A tryptophan sits midway along a strand of bacterial 2-oxoglutarate ferredoxin oxidoreductase subunit gamma, offering its backbone to any partner that can lay a strand alongside it. This protein is our target, and its partner here is a 68-residue minibinder, followed through a ranked series of variants. The structures and binding outcomes are all computational estimates, and none has been measured.

Target sequence: MKEEIIIAGFGGQGVLSMGKILAYSGLMEGKEVTWMPAYGPEQRGGTANVTVIVSDEKISSPILSKYDAAIILNQPSLEKFESKLKPGGVLIYDGYGIIHPPTRKDIRVFRIDAMDAANEMNNAKAFNMIVLGGLLKIKPMVTLDSVIKGLKKTLPERHHHLIPMNEEAIKRGMELIREMK

Starting binder: QEWEFREVKSPESVREIIKSMKEYVKSGKINVSDDYMKYLEELGEKYIQALEELNGPEILFSVPKPKN

In the starting model, Leu60 on the binder's second strand forms a backbone hydrogen bond with that tryptophan, Trp35. On the binder's first strand, Phe5 rests in a hydrophobic patch made of the target's Ala23, Tyr24, Leu27 and Val33. The binder's second helix presents Tyr36 and Tyr39 to the target's Glu32, then runs past the target's Pro62, Ile63 and Met36.

Each mutant is built on the template, meaning the best design so far, and compared with it. Mutations carry forward only when the mutant ranks higher.

## Trp3 to Val

Changing Trp3 to Val on the binder's first strand leaves predicted affinity about the same. Both side chains lie against the target's Leu27, so the large indole ring seems to offer little that a small branched group cannot.

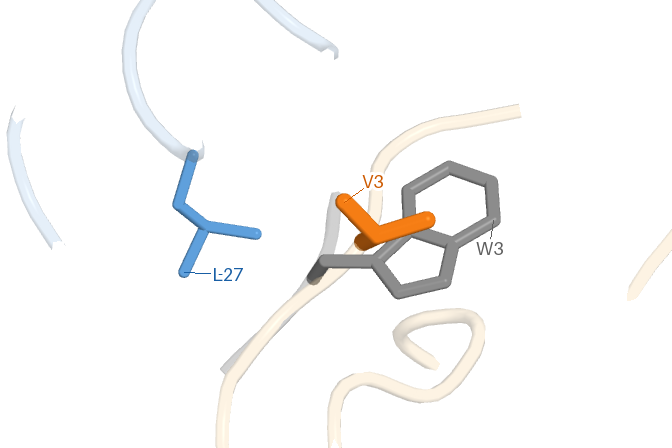
Trp3 to Val beside target Leu27, with the old side chain in gray, the new one in orange and the target in blue. Each close-up shows one of several predicted models, with close polar atoms joined by dashes; the text follows the consensus of the predictions, so the two can differ.

## Leu43 to Trp

Mutating Leu43 to Trp in the second helix is predicted to destabilize the complex. The leucine only grazes the target's Ile59 and Pro62, and the tryptophan mutant cannot be placed reliably. A light contact may not mean there is room for a double ring.

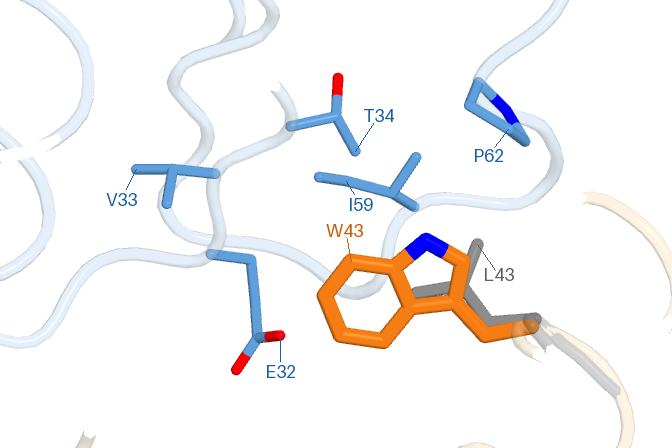
Leu43 to Trp, laid onto the template's pose, near target Glu32, Thr34, Ile59 and Pro62.

## Tyr39 to Phe

With Tyr39 to Phe, in the same helix, the design ranks lower. The tyrosine lies against the target's Glu32, Lys58 and Ile59, and hydrogen-bonds to both Glu32 and the Ile59 backbone. Phenylalanine lacks the hydroxyl for those bonds, a plausible cost, though the mutant has no dependable pose in which to check it.

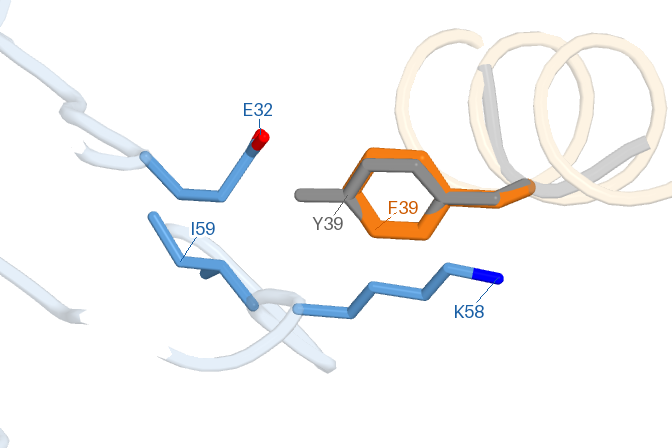
Tyr39 to Phe, overlaid on the template's pose, with target Glu32, Lys58 and Ile59.

## Tyr39 to Trp and Ser62 to Phe

Pairing Tyr39 to Trp with Ser62 to Phe is expected to reduce affinity. The helix again loses its hydroxyl, while the second strand gains a bulky ring where serine only brushed the target's Leu27 and Val33. The mutant's placement is uncertain, and either mutation could be responsible.

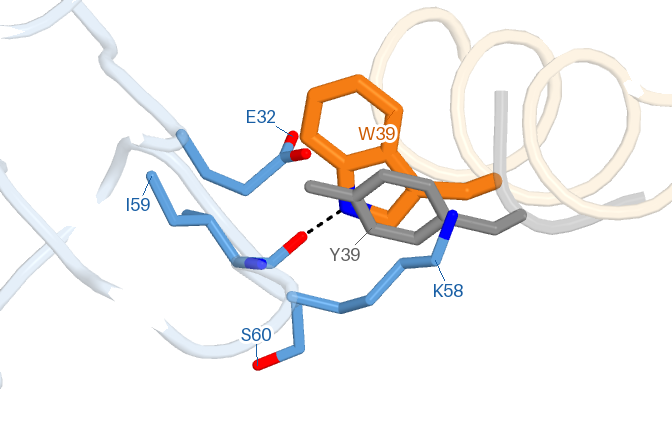
Tyr39 to Trp among target Glu32, Lys58, Ile59 and Ser60.

## Phe5 to Tyr

On changing Phe5 to Tyr, the modelled interface deteriorates. Phenylalanine sits among the target's Ala23, Tyr24, Leu27 and Val33, whereas tyrosine yields no convincing arrangement. The added hydroxyl may be too polar for this greasy patch, or may make the side chain too long.

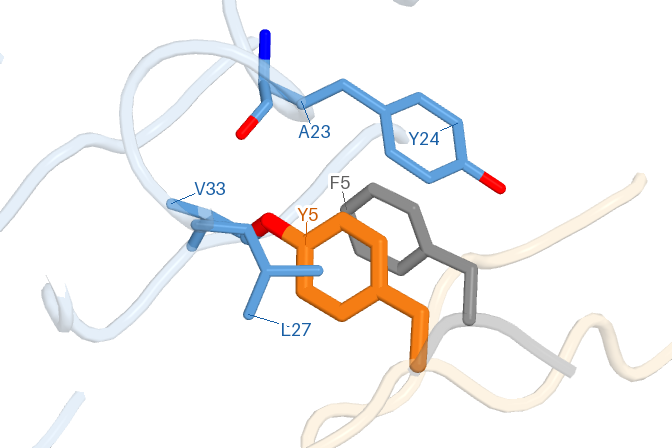
Phe5 to Tyr facing target Ala23, Tyr24, Leu27 and Val33.

## Phe5 to Leu and Tyr47 to Ala

Together, Phe5 to Leu and Tyr47 to Ala are expected to enhance affinity greatly, and this mutant becomes the template. Leucine meets the same target residues as phenylalanine did. In the second helix, alanine gives up the tyrosine's contact with the target's Thr34 and scarcely reaches Pro62.

Elsewhere, binder Ser62 gains a hydrogen bond to target Glu32 and a backbone pairing with target Val33, and binder Glu58 meets target Pro37. The binder's Trp3 and Lys46 ease away from the target's Leu27 and Pro62, respectively. Shedding bulk may let the strands pair more fully, but neither mutation can be credited alone.

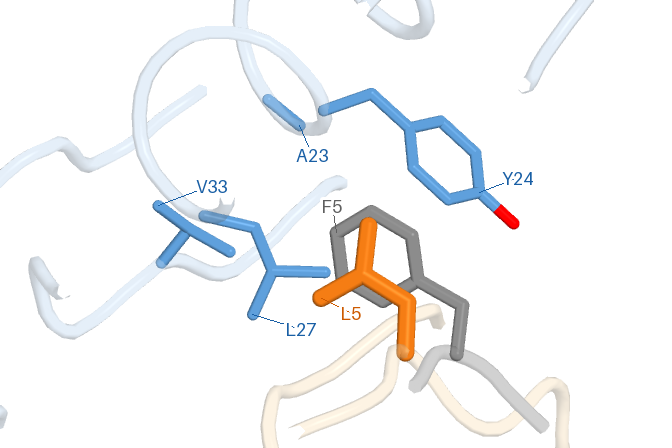
Phe5 to Leu facing target Ala23, Tyr24, Leu27 and Val33.

## Ala50 to Thr

The Ala50 to Thr mutant ranks far lower. This second-helix alanine rests against the target's Ile63. Threonine reaches target Met36 as well, but binder Gln49 loses its own contact with Ile63. The space is probably too tight for more than a methyl group, and threonine's branched shape is also less suited to a helix.

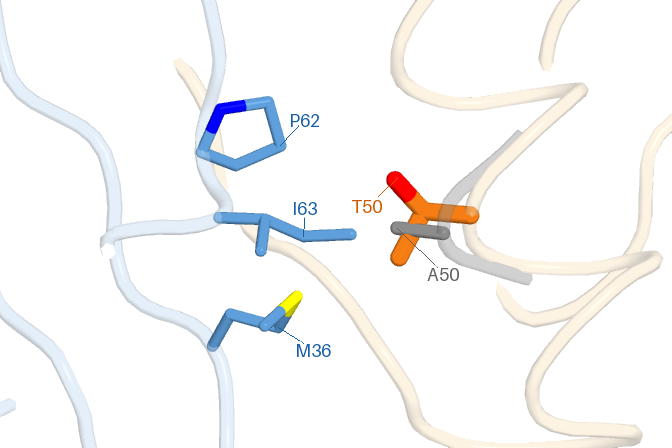
Ala50 to Thr next to target Met36, Pro62 and Ile63.

## Trp3 to Lys

Switching Trp3 to Lys is predicted to stabilize the complex, giving a new template. The tryptophan has only a glancing contact with the target's Leu27. Lysine instead forms a salt bridge with target Glu32 and a hydrogen bond to the backbone of target Gly30.

Since valine made no difference here in the starting design, the positive charge is the likely benefit. Binder Tyr39 loses its hydrogen bonds to target Glu32 and Ile59 in this model, so those bonds may not fully explain the earlier preference for tyrosine.

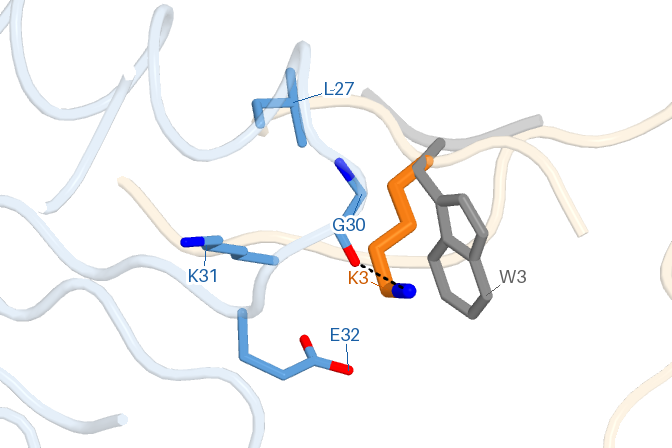
Trp3 to Lys with target Leu27, Gly30, Lys31 and Glu32.

## Leu60 to Phe and Ser62 to Phe

With Leu60 to Phe and Ser62 to Phe, the modelled interface deteriorates sharply. Both positions belong to the paired strand: Leu60 nestles against the target's Lys20 and Trp35, while Ser62 hydrogen-bonds to the target's Glu32 and Val33. No reliable pose emerges for the mutant. The rings may crowd the strands apart, although their separate effects are unknown.

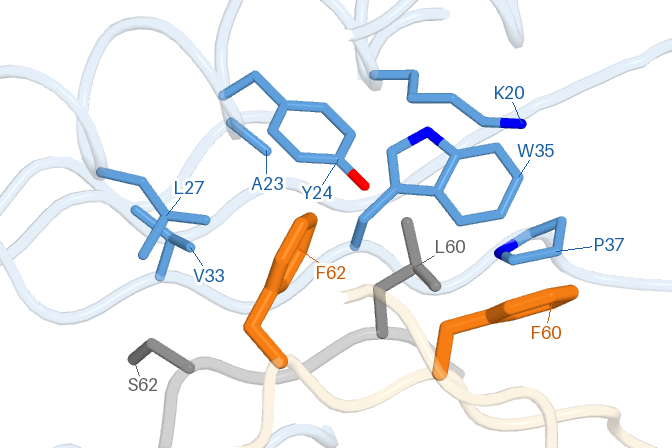
Leu60 to Phe and Ser62 to Phe, with target residues including Lys20, Leu27, Val33 and Trp35.

## Ala47 to Ile

Mutating Ala47 to Ile is expected to enhance affinity, and the mutation joins the template. Isoleucine settles against the target's Pro62, which alanine hardly reached. Binder Leu43 now meets target Ile59 and binder Lys3 lies along target Gly30 and Lys31, while binder Gln49 slips off target Ile63. A medium-sized hydrophobic group seems to cover the proline ring without the bulk of the original tyrosine.

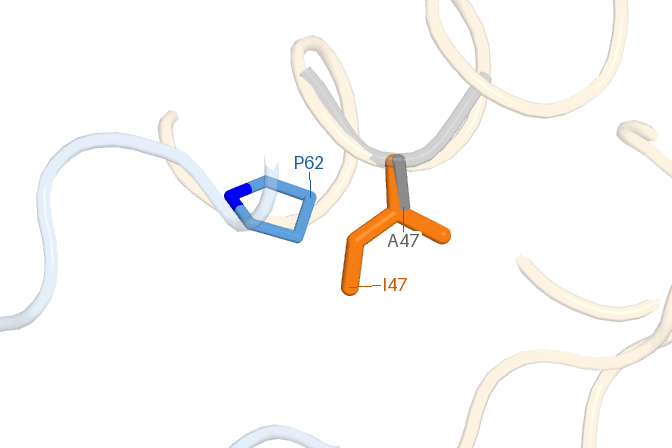
Ala47 to Ile beside target Pro62.

## Glu58 to Leu

Changing Glu58 to Leu, in the loop before the binder's second strand, leaves the ranking essentially unchanged. Either side chain leans on the target's Trp35, and making this contact more hydrophobic brings no evident advantage. The template keeps its glutamate.

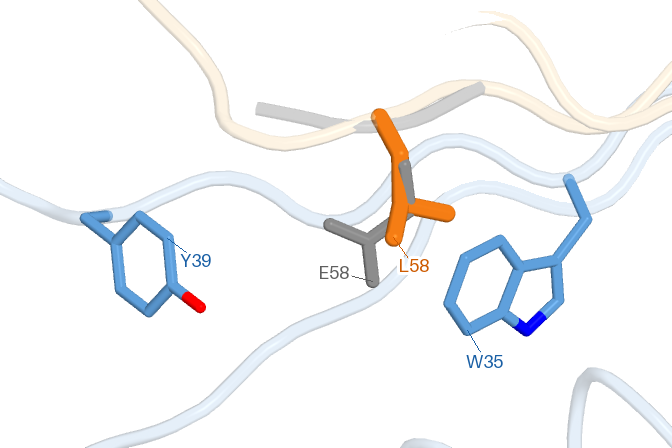
Glu58 to Leu near target Trp35 and Tyr39.

## Ala50 to Gln

The mutation Ala50 to Gln is predicted to destabilize the complex severely. Like threonine, glutamine touches the target's Met36 in addition to Ile63, and again another helix contact goes, this time between binder Leu43 and target Ile59. Glutamine is comfortable in helices, so size is the likelier shared problem: a larger residue may prop the helix away from the target.

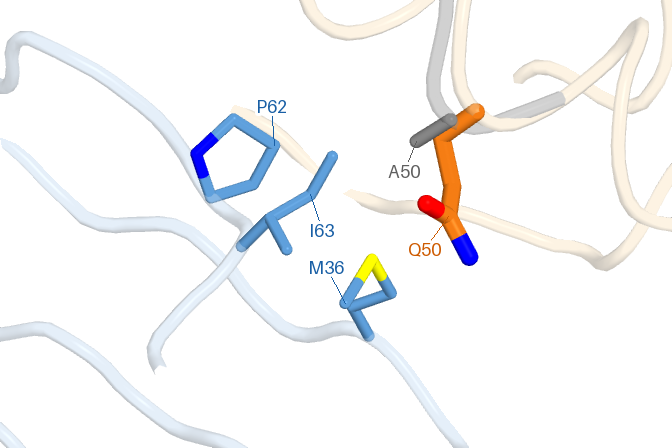
Ala50 to Gln next to target Met36, Pro62 and Ile63.

## Glu58 to Pro and Phe61 to Tyr

Combining Glu58 to Pro with Phe61 to Tyr has little effect on expected affinity. Proline loosens the loop's contact with the target's Trp35, while tyrosine on the second strand sits more firmly on target Thr34 than phenylalanine did. Binder Pro57 gains target Pro37, but binder Lys3 leaves target Gly30 and Lys31. These shifts may cancel, or each may matter little.

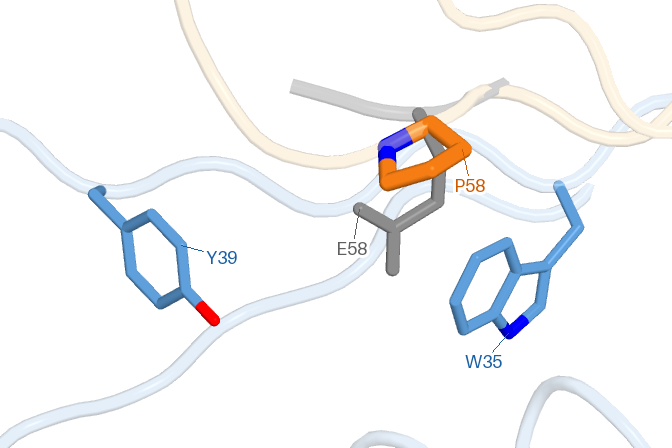
Glu58 to Pro near target Trp35 and Tyr39.

## Glu58 to Gly

The Glu58 to Gly mutant ranks about level with the template. Removing the side chain leaves only faint contact with the target's Trp35, while neighboring binder Pro57 meets target Pro37 and hydrogen-bonds through its backbone to target Tyr39. With leucine, proline and glycine all tolerated, position 58 appears to ask little of its side chain.

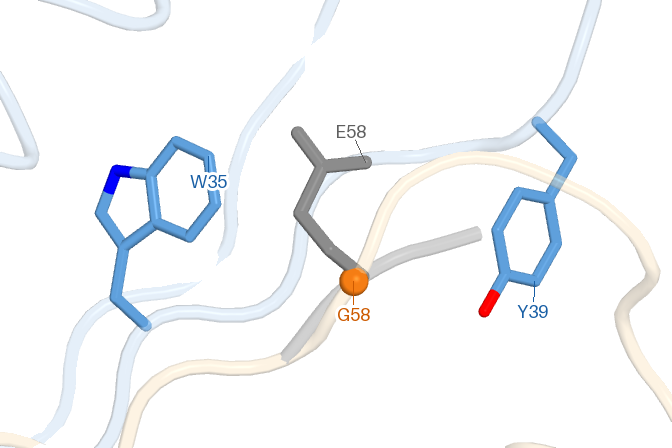
Glu58 to Gly near target Trp35 and Tyr39.

## Gly56 to Pro

With Gly56 to Pro, in the same loop, the modelled interface improves, and this mutant takes over as the template. Glycine has no consistent contact with the target, whereas proline lies against the target's Met36. The binder's Gln49 and Leu54 also pick up target Ile63, and binder Pro57 meets target Pro37. Proline probably helps both by adding hydrophobic surface and by stiffening a flexible loop.

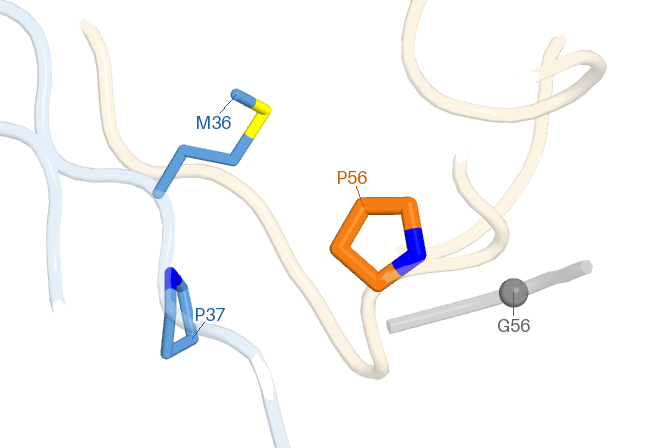
Gly56 to Pro, with the old binder laid onto the new pose, beside target Met36 and Pro37.

## Pro57 to Glu

Changing Pro57 to Glu makes no appreciable difference to predicted stability. The loop loses its contact with the target's Pro37, and glutamate finds no lasting partner. Farther off, binder Lys3 regains its hydrogen bond to target Gly30 and lies against target Glu32. This proline seems dispensable, though it stays in the template.

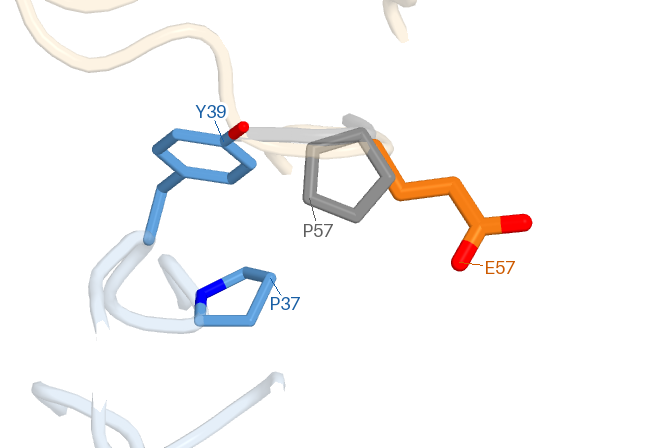
Pro57 to Glu with target Pro37 and Tyr39.

## Gln49 to Glu

After mutating Gln49 to Glu in the second helix, expected affinity holds steady. Glutamine rests on the target's Ile63 and glutamate only skims it, which suggests that neither this contact nor the added charge counts for much.

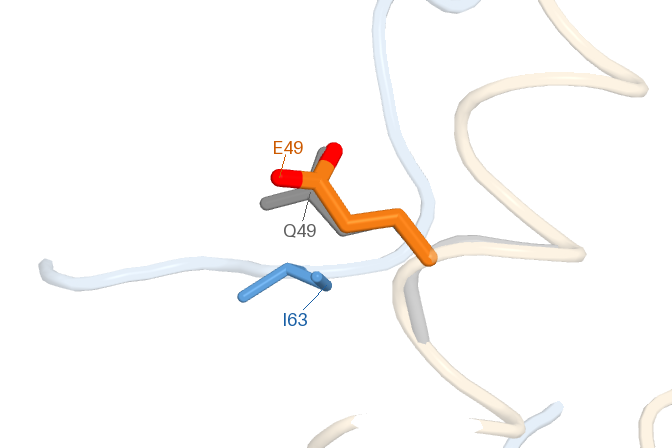
Gln49 to Glu beside target Ile63.

## What this target wants

The best design overall ranks far higher than the start and has a confidently predicted interface. It carries Trp3 to Lys, Phe5 to Leu, Tyr47 to Ile (by way of alanine) and Gly56 to Pro.

Final binder: QEKELREVKSPESVREIIKSMKEYVKSGKINVSDDYMKYLEELGEKIIQALEELNPPEILFSVPKPKN

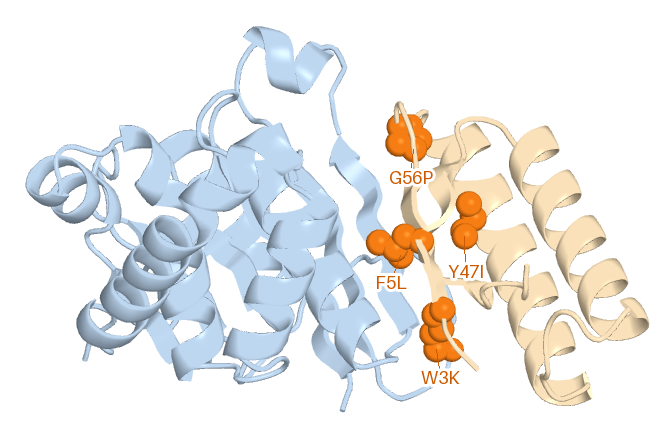
The whole final complex, with the target in pale blue, the binder in pale orange and the side chains that differ from the start as orange spheres.

The predictions favor a binder that pairs a strand with the target's, joining binder Leu60 to target Trp35 and binder Ser62 to target Val33. They also favor polar partners around the target's Glu32: a lysine at binder position 3 for the salt bridge, with hydrogen bonds from binder Tyr36 and Ser62. Tyrosine is preferred at binder position 39, where it again bonds to the target's Ile59 backbone in the final model.

Hydrophobic contacts fare best with side chains of modest size. The binder's Leu5 suits the patch around target Leu27, its Ile47 covers target Pro62, and its Pro56 joins its Leu54 and Ile59 around target Met36. Binder position 50 is best kept as small as alanine, while positions 49, 57 and 58 tolerate the substitutions tried.

The models argue against enlarging the binder's Ala50, putting tyrosine at position 5 or tryptophan at 43, and removing the hydroxyl at 39. New aromatic rings at binder positions 60 and 62 also look unfavorable, though that evidence comes only from double mutants.